Designing a nanobody against ribosomal protein L7/L12

A lysine projects from a helix of the bacterial 50S ribosomal protein L7/L12, with isoleucines and an arginine nearby. It lies on a surface that mixes positive charge with nonpolar side chains, and this protein is the target for a nanobody (VHH) of 117 residues. All structures and binding outcomes described here are computed predictions, and none has been measured.

Target sequence: MADEAQKSETVEVPEKFKALVEQIEKLTALELSDNVELTAAGANKISVIKIVREVTQKGLKEAKDMVDGAPKVVKEGATKEEADELKKKLEEAGAQVTLK

Starting binder: QVQLQESGGGLVQAGGSLRLSCKASGITFSRYDMTWYRQAPGKERELVALILSDGDSATVDSVKGRFTISRDNVQNTVYLEMNNLKPEDTAVYYCNAQSDSLNADYWGQGTQVTVSS

Residues are numbered sequentially along each chain, without an antibody numbering scheme. Each variant is made from the best design so far and compared with it. The starting binder has no reliably predicted position on the target.

1. The first substitution is D54→F, in the binder's CDR2. No contacts can be assigned to the aspartate, because the starting complex is undefined. The variant is predicted to bind more loosely than the starting design and is set aside. Its placement is also uncertain, so contacts cannot explain the effect of exchanging a negative charge for an aromatic ring.

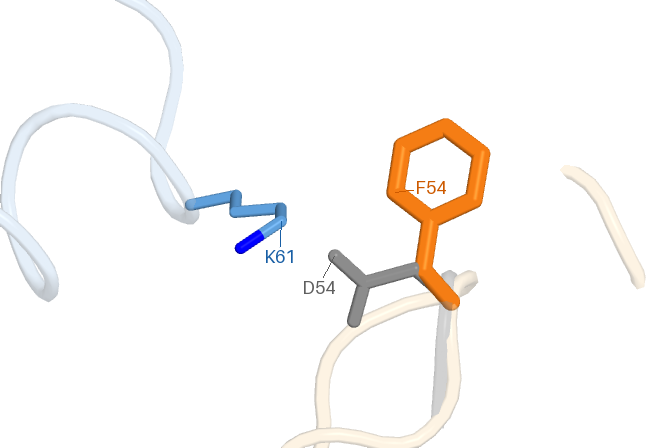
D54→F near target K61, with the starting binder laid onto the variant's pose, the old side chain gray, the new one orange and target residues blue. Throughout, dashed lines are the polar contacts of just the one model drawn; the text follows the consensus of the predictions, so the two can differ.

2. The binder is changed by L52→E, also in CDR2, where the leucine has no known partner as yet. Predicted binding is impaired, and the leucine stays. The model still cannot settle on a complex, so the result has no structural explanation. It does suggest that adding an acid is not enough to engage a basic surface.

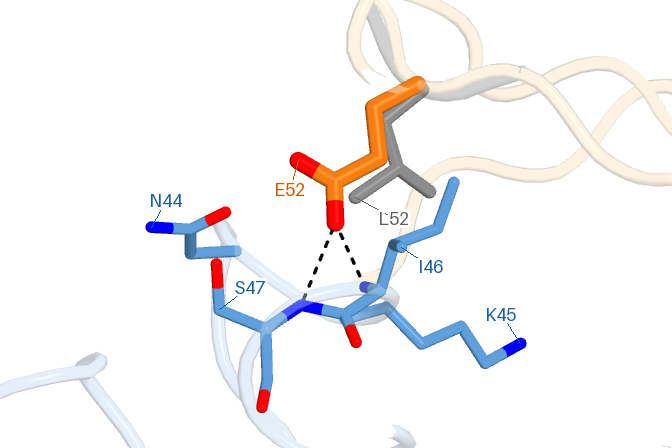
L52→E with the designs superimposed, beside target N44, K45, I46 and S47.

3. Q98→K replaces a CDR3 glutamine whose contacts are likewise unknown. Following this substitution, the complex shows improved predicted binding, and the variant becomes the best design so far. The binder now takes a defined position, with K98 lying against N44 in a target loop and forming a hydrogen bond to it. The long side chain and terminal amine of lysine may reach a partner that glutamine cannot, helping to fix the binder's orientation.

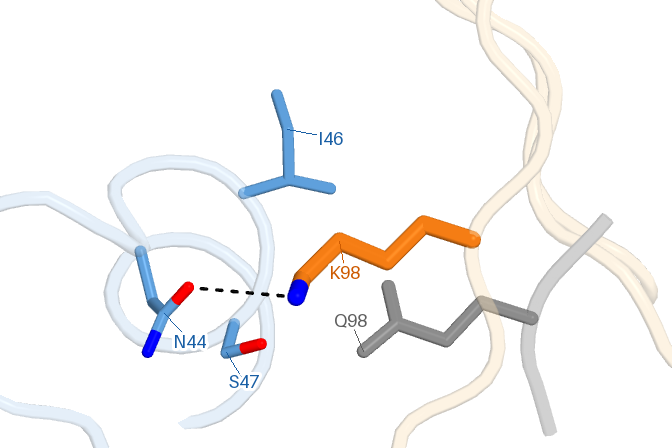
Q98→K with target N44, I46 and S47.

4. In CDR1, binder D33 forms a salt bridge with target K50, a helical lysine. D33→E keeps the charge and adds one methylene group. Against the target, this makes for a much worse binder in the prediction, and D33 is retained. The variant can no longer be placed with confidence. Since the charge is unchanged, the likely cause is geometric: the longer side chain may carry its carboxylate beyond the position that suits the lysine.

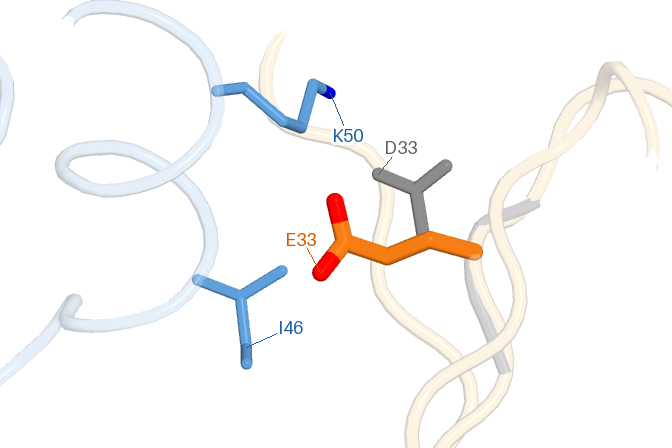
D33→E with the designs superimposed, beside target I46 and K50.

5. The next variant carries K98→T, at the binder lysine that touches and hydrogen-bonds to target N44. It is predicted to bind far more loosely than the best design so far, so K98 remains. The defined complex disappears. Threonine can form hydrogen bonds, but it is short and uncharged. With glutamine also failing to give a defined complex, the position appears to need the reach of lysine, its charge, or both.

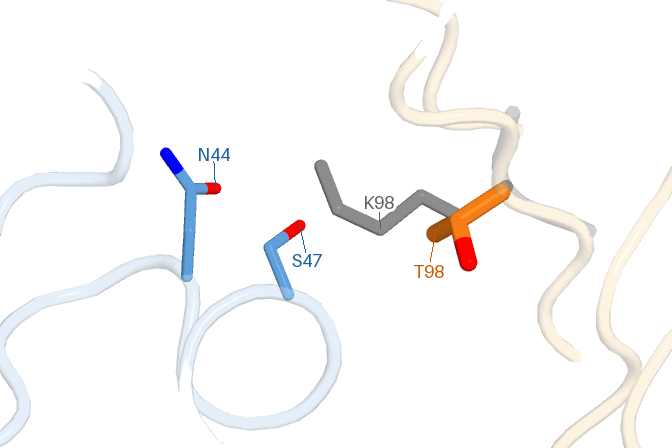
K98→T with the designs superimposed, beside target N44 and S47.

6. Binder L52 now rests against target K50 and L60, and it is changed by L52→D. What follows is a large impairment of predicted binding, and the substitution is dropped. No dependable arrangement of the two proteins is found. An acid beside a lysine may look attractive, but much of a lysine side chain is hydrocarbon. Leucine probably covers that stem together with L60, in a place where a carboxylate would be costly to remove from water.

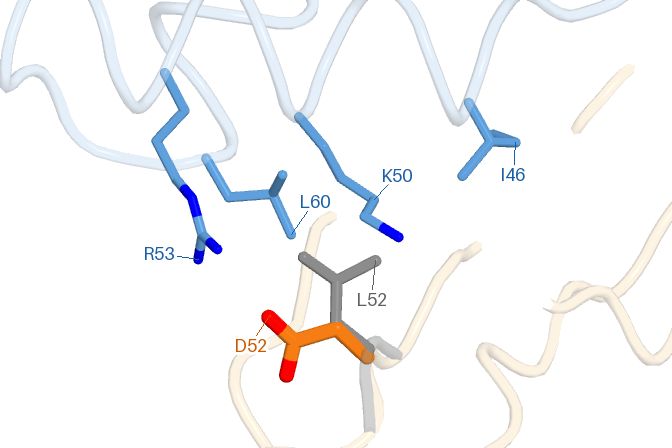
L52→D with the designs superimposed, beside target I46, K50, R53 and L60.

7. A58→L enlarges a CDR2 alanine that touches target L60 and K61. The resulting complex shows greatly improved predicted binding, and this variant, with K98 and L58, becomes the best design so far. The leucine keeps both contacts and extends to target K64, which binder L47 now touches as well. The larger nonpolar side chain probably fills space that alanine leaves open along L60 and the stems of the lysines.

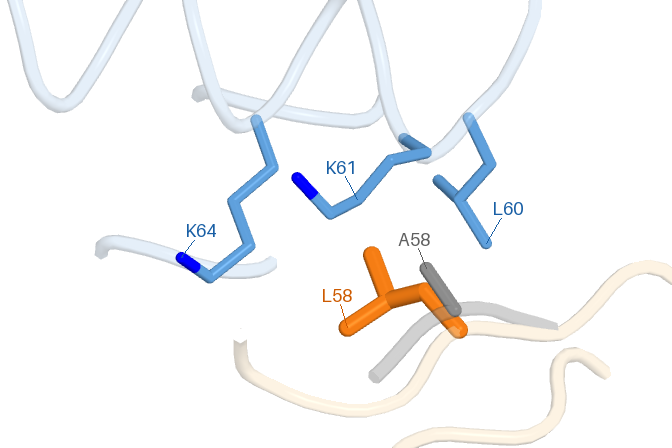
A58→L with target L60, K61 and K64.

8. L58→R puts a long, positively charged side chain in place of the binder leucine that contacts target L60, K61 and K64. The prediction is a much worse binder, and L58 is kept. The model loses its confidence in the complex. Arginine would bring its charge close to K61 and K64, where repulsion is likely. The gain from leucine therefore seems to depend on nonpolar character as well as size.

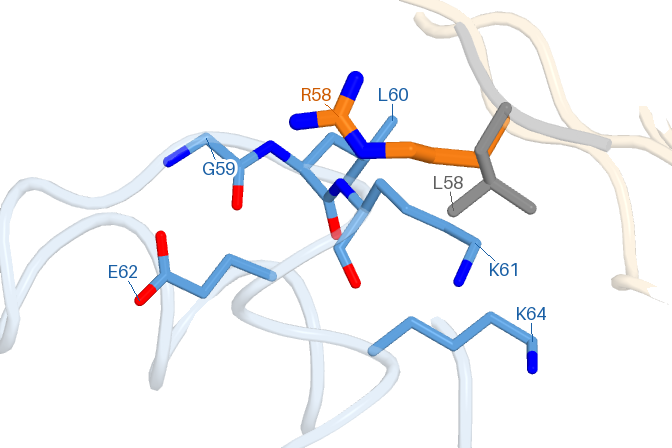
L58→R with the designs superimposed, beside target residues including L60, K61 and K64.

9. The substitution A104→I concerns a CDR3 alanine that makes no consistent contact with the target. The variant is predicted to be a looser binder than the best design so far and is not carried forward. Isoleucine finds no steady partner either, while binder L58 loses its contact with target K61. The local contacts do not explain this, although a bulkier, branched residue could alter the loop and shift the binder indirectly.

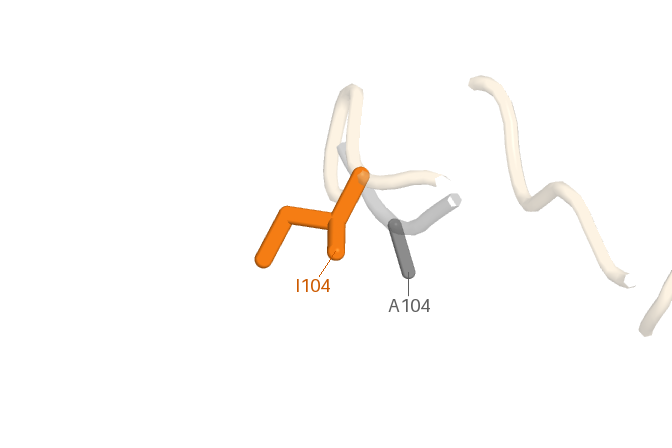
A104→I, with no target residue close enough to be drawn.

10. The binder is changed by L52→F, which keeps a nonpolar side chain against target K50 and L60 but makes it aromatic. Predicted binding is severely impaired, so leucine is retained. The variant has no well-defined place on the target. Hydrophobicity alone is evidently insufficient here, and the broad, rigid ring may fit poorly in a space that suits leucine.

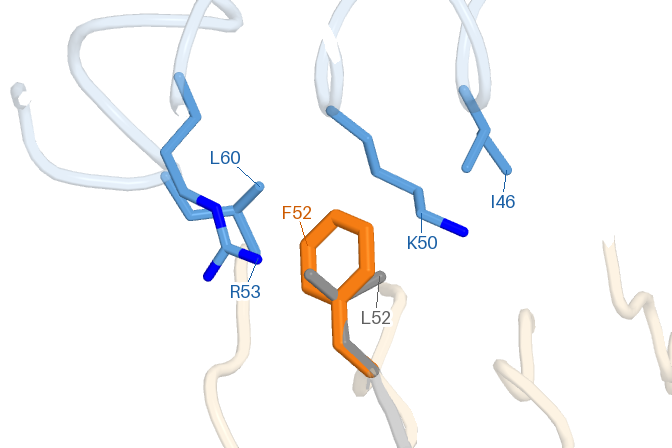
L52→F with the designs superimposed, beside target I46, K50, R53 and L60.

11. In the present complex, binder D54 forms a salt bridge with R53 on a target helix. Following D54→W, predicted binding falls sharply, and the aspartate stays. The position of the binder becomes uncertain. Tryptophan cannot supply the negative charge that pairs with arginine, and it adds considerable bulk. The earlier phenylalanine result is consistent with a preference for a small acid at this position, though it comes from an undefined complex.

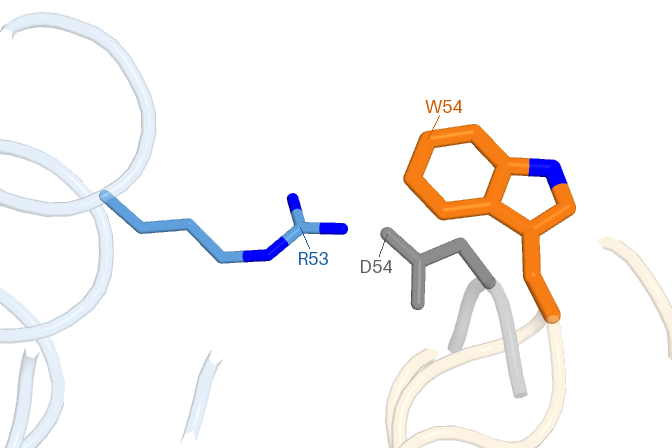
D54→W with target R53.

12. Binder D33 lies against target K50 and forms a salt bridge with it. D33→S leaves a small polar side chain but removes the charge. This makes for a far worse binder by prediction, and the variant is discarded. No reliable complex remains. Glutamate offers the charge with extra length, whereas serine is compact but neutral, so the two results together suggest that both the charge and the dimensions of aspartate matter.

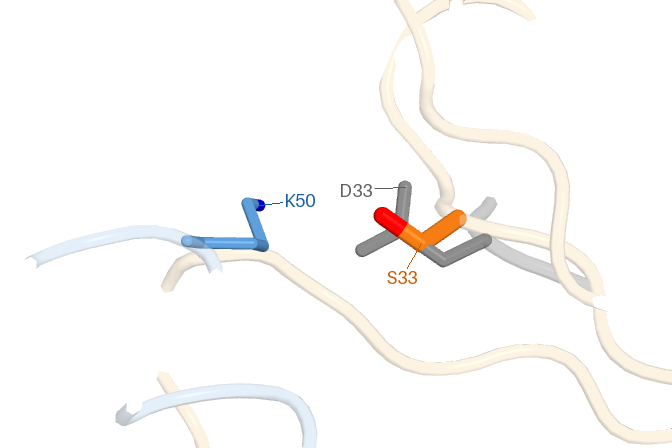
D33→S with target K50.

13. The next variant has D100→G, removing a CDR3 side chain that hydrogen-bonds to target S47 and forms a salt bridge with target K50. It is expected to bind more loosely than the best design so far, and D100 is kept. Glycine makes no steady contact, and binder L58 no longer touches target K61. Loss of the polar interactions is the simplest explanation, although added loop flexibility may contribute.

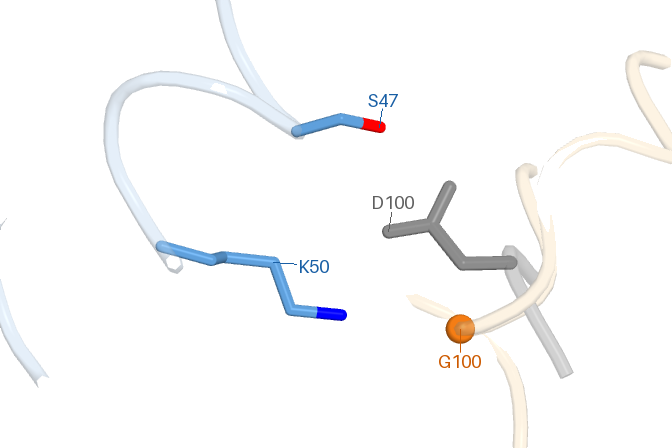
D100→G with target S47 and K50.

14. The same binder aspartate, paired with target S47 and K50, is changed by D100→Y. Predicted binding is impaired, and the tyrosine is not adopted. It does make contacts of its own, lying against target N44, S47 and A93 and hydrogen-bonding to the backbone of E92. However, the salt bridge is gone, and binder L50 loses contact with target L60. As with glycine, the missing charge is a likely cause, and the new contacts apparently do not compensate for it.

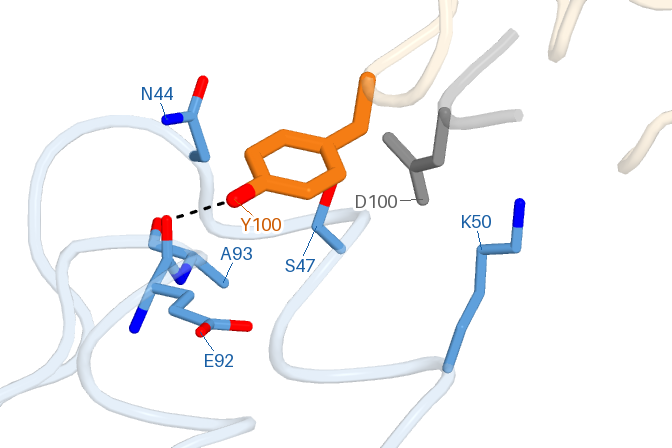
D100→Y with target N44, S47, K50, E92 and A93.

15. Binder L50, in CDR2, touches the helical target residues I46 and L60. Following L50→F, the complex shows improved predicted binding, and the variant becomes the best design so far, adding F50 to K98 and L58. The ring keeps both contacts and also reaches target I49, although binder L47 loses its contact with target K64. These isoleucines and the leucine form a nonpolar patch that phenylalanine probably covers more fully.

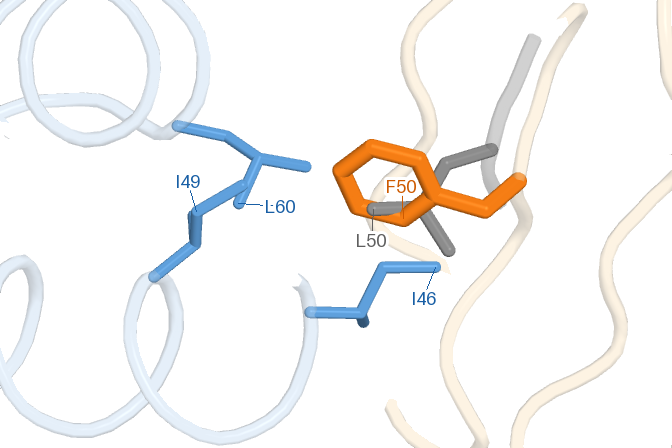
L50→F with target I46, I49 and L60.

16. In CDR2, binder D56 forms a salt bridge with target R53 and also touches target L60. D56→W makes for a much worse binder in the prediction, so the aspartate remains. The model cannot place this variant reliably. Although a large nonpolar ring might seem suited to L60, it removes a charged partner of R53 and may crowd the interface. This substitution does not separate the two effects.

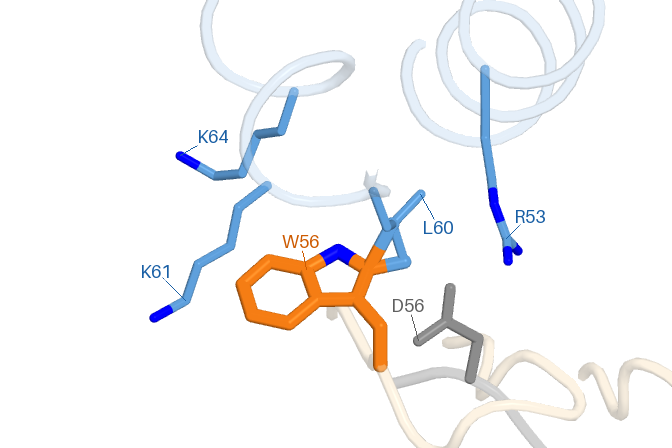
D56→W with the designs superimposed, beside target R53, L60, K61 and K64.

17. The substitution L52→Y replaces the binder leucine that rests against target K50 and L60. The variant is predicted to bind more loosely than the best design so far, and L52 is kept. Tyrosine touches target I46, K50, R53 and L60 and hydrogen-bonds to the backbone of I46 and K50, but binder D100 loses its salt bridge with K50. The ring may gain its contacts by disturbing the arrangement around that lysine. Its predicted penalty is milder than that of phenylalanine, possibly owing to the hydroxyl group, but the two are tested in different backgrounds.

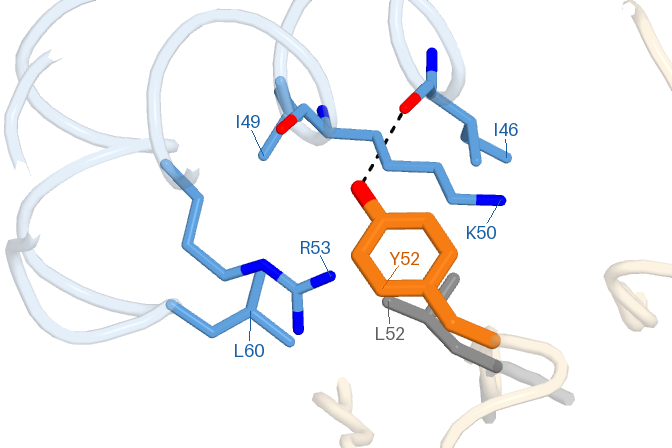
L52→Y with target I46, I49, K50, R53 and L60.

The best design overall is variant 15, which carries L50→F/A58→L/Q98→K. It is predicted to bind far better than the starting design, and its interface is modelled with confidence.

Final binder: QVQLQESGGGLVQAGGSLRLSCKASGITFSRYDMTWYRQAPGKERELVAFILSDGDSLTVDSVKGRFTISRDNVQNTVYLEMNNLKPEDTAVYYCNAKSDSLNADYWGQGTQVTVSS

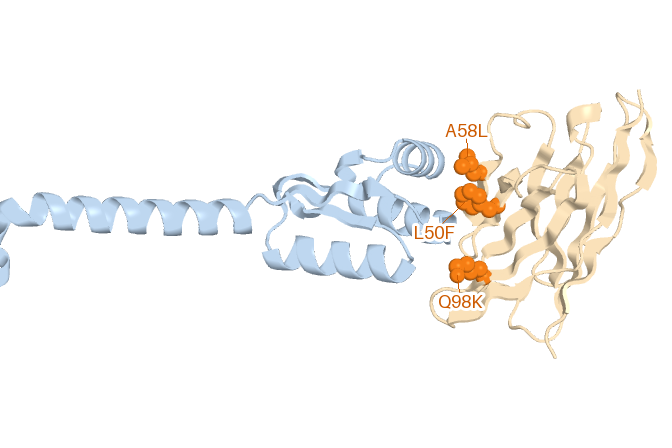
The whole final complex, with the target pale blue, the binder pale orange and the side chains that differ from the start shown as orange spheres.

Against this target, the predictions favor a binder that pairs acids with the basic side chains and fits nonpolar residues between them. Target K50 is met by binder D33 and D100, the latter also hydrogen-bonding to target S47. Target R53 is met by binder D54 and D56. Aspartate is preferred to every replacement tried at these positions, including glutamate at 33. Framework D61 of the binder adds a salt bridge with target K61, though its importance is untested.

The nonpolar contacts call for a particular shape at each binder position. The predictions favor phenylalanine at 50, over target I46, I49 and L60, with binder T35 also touching I46. They favor leucine at 52, against target K50 and L60, and leucine at 58, along target L60, K61 and K64. In CDR3, lysine at 98 is preferred to glutamine or threonine beside target N44.

The changes to avoid, on these predictions, are removing the interface aspartates, placing an acid or an aromatic ring at 52, putting arginine at 58 among the target's lysines, and enlarging A104 to isoleucine. Added bulk is favored where it extends an existing nonpolar contact, and disfavored where it costs a salt bridge, even when the larger residue touches more of the target.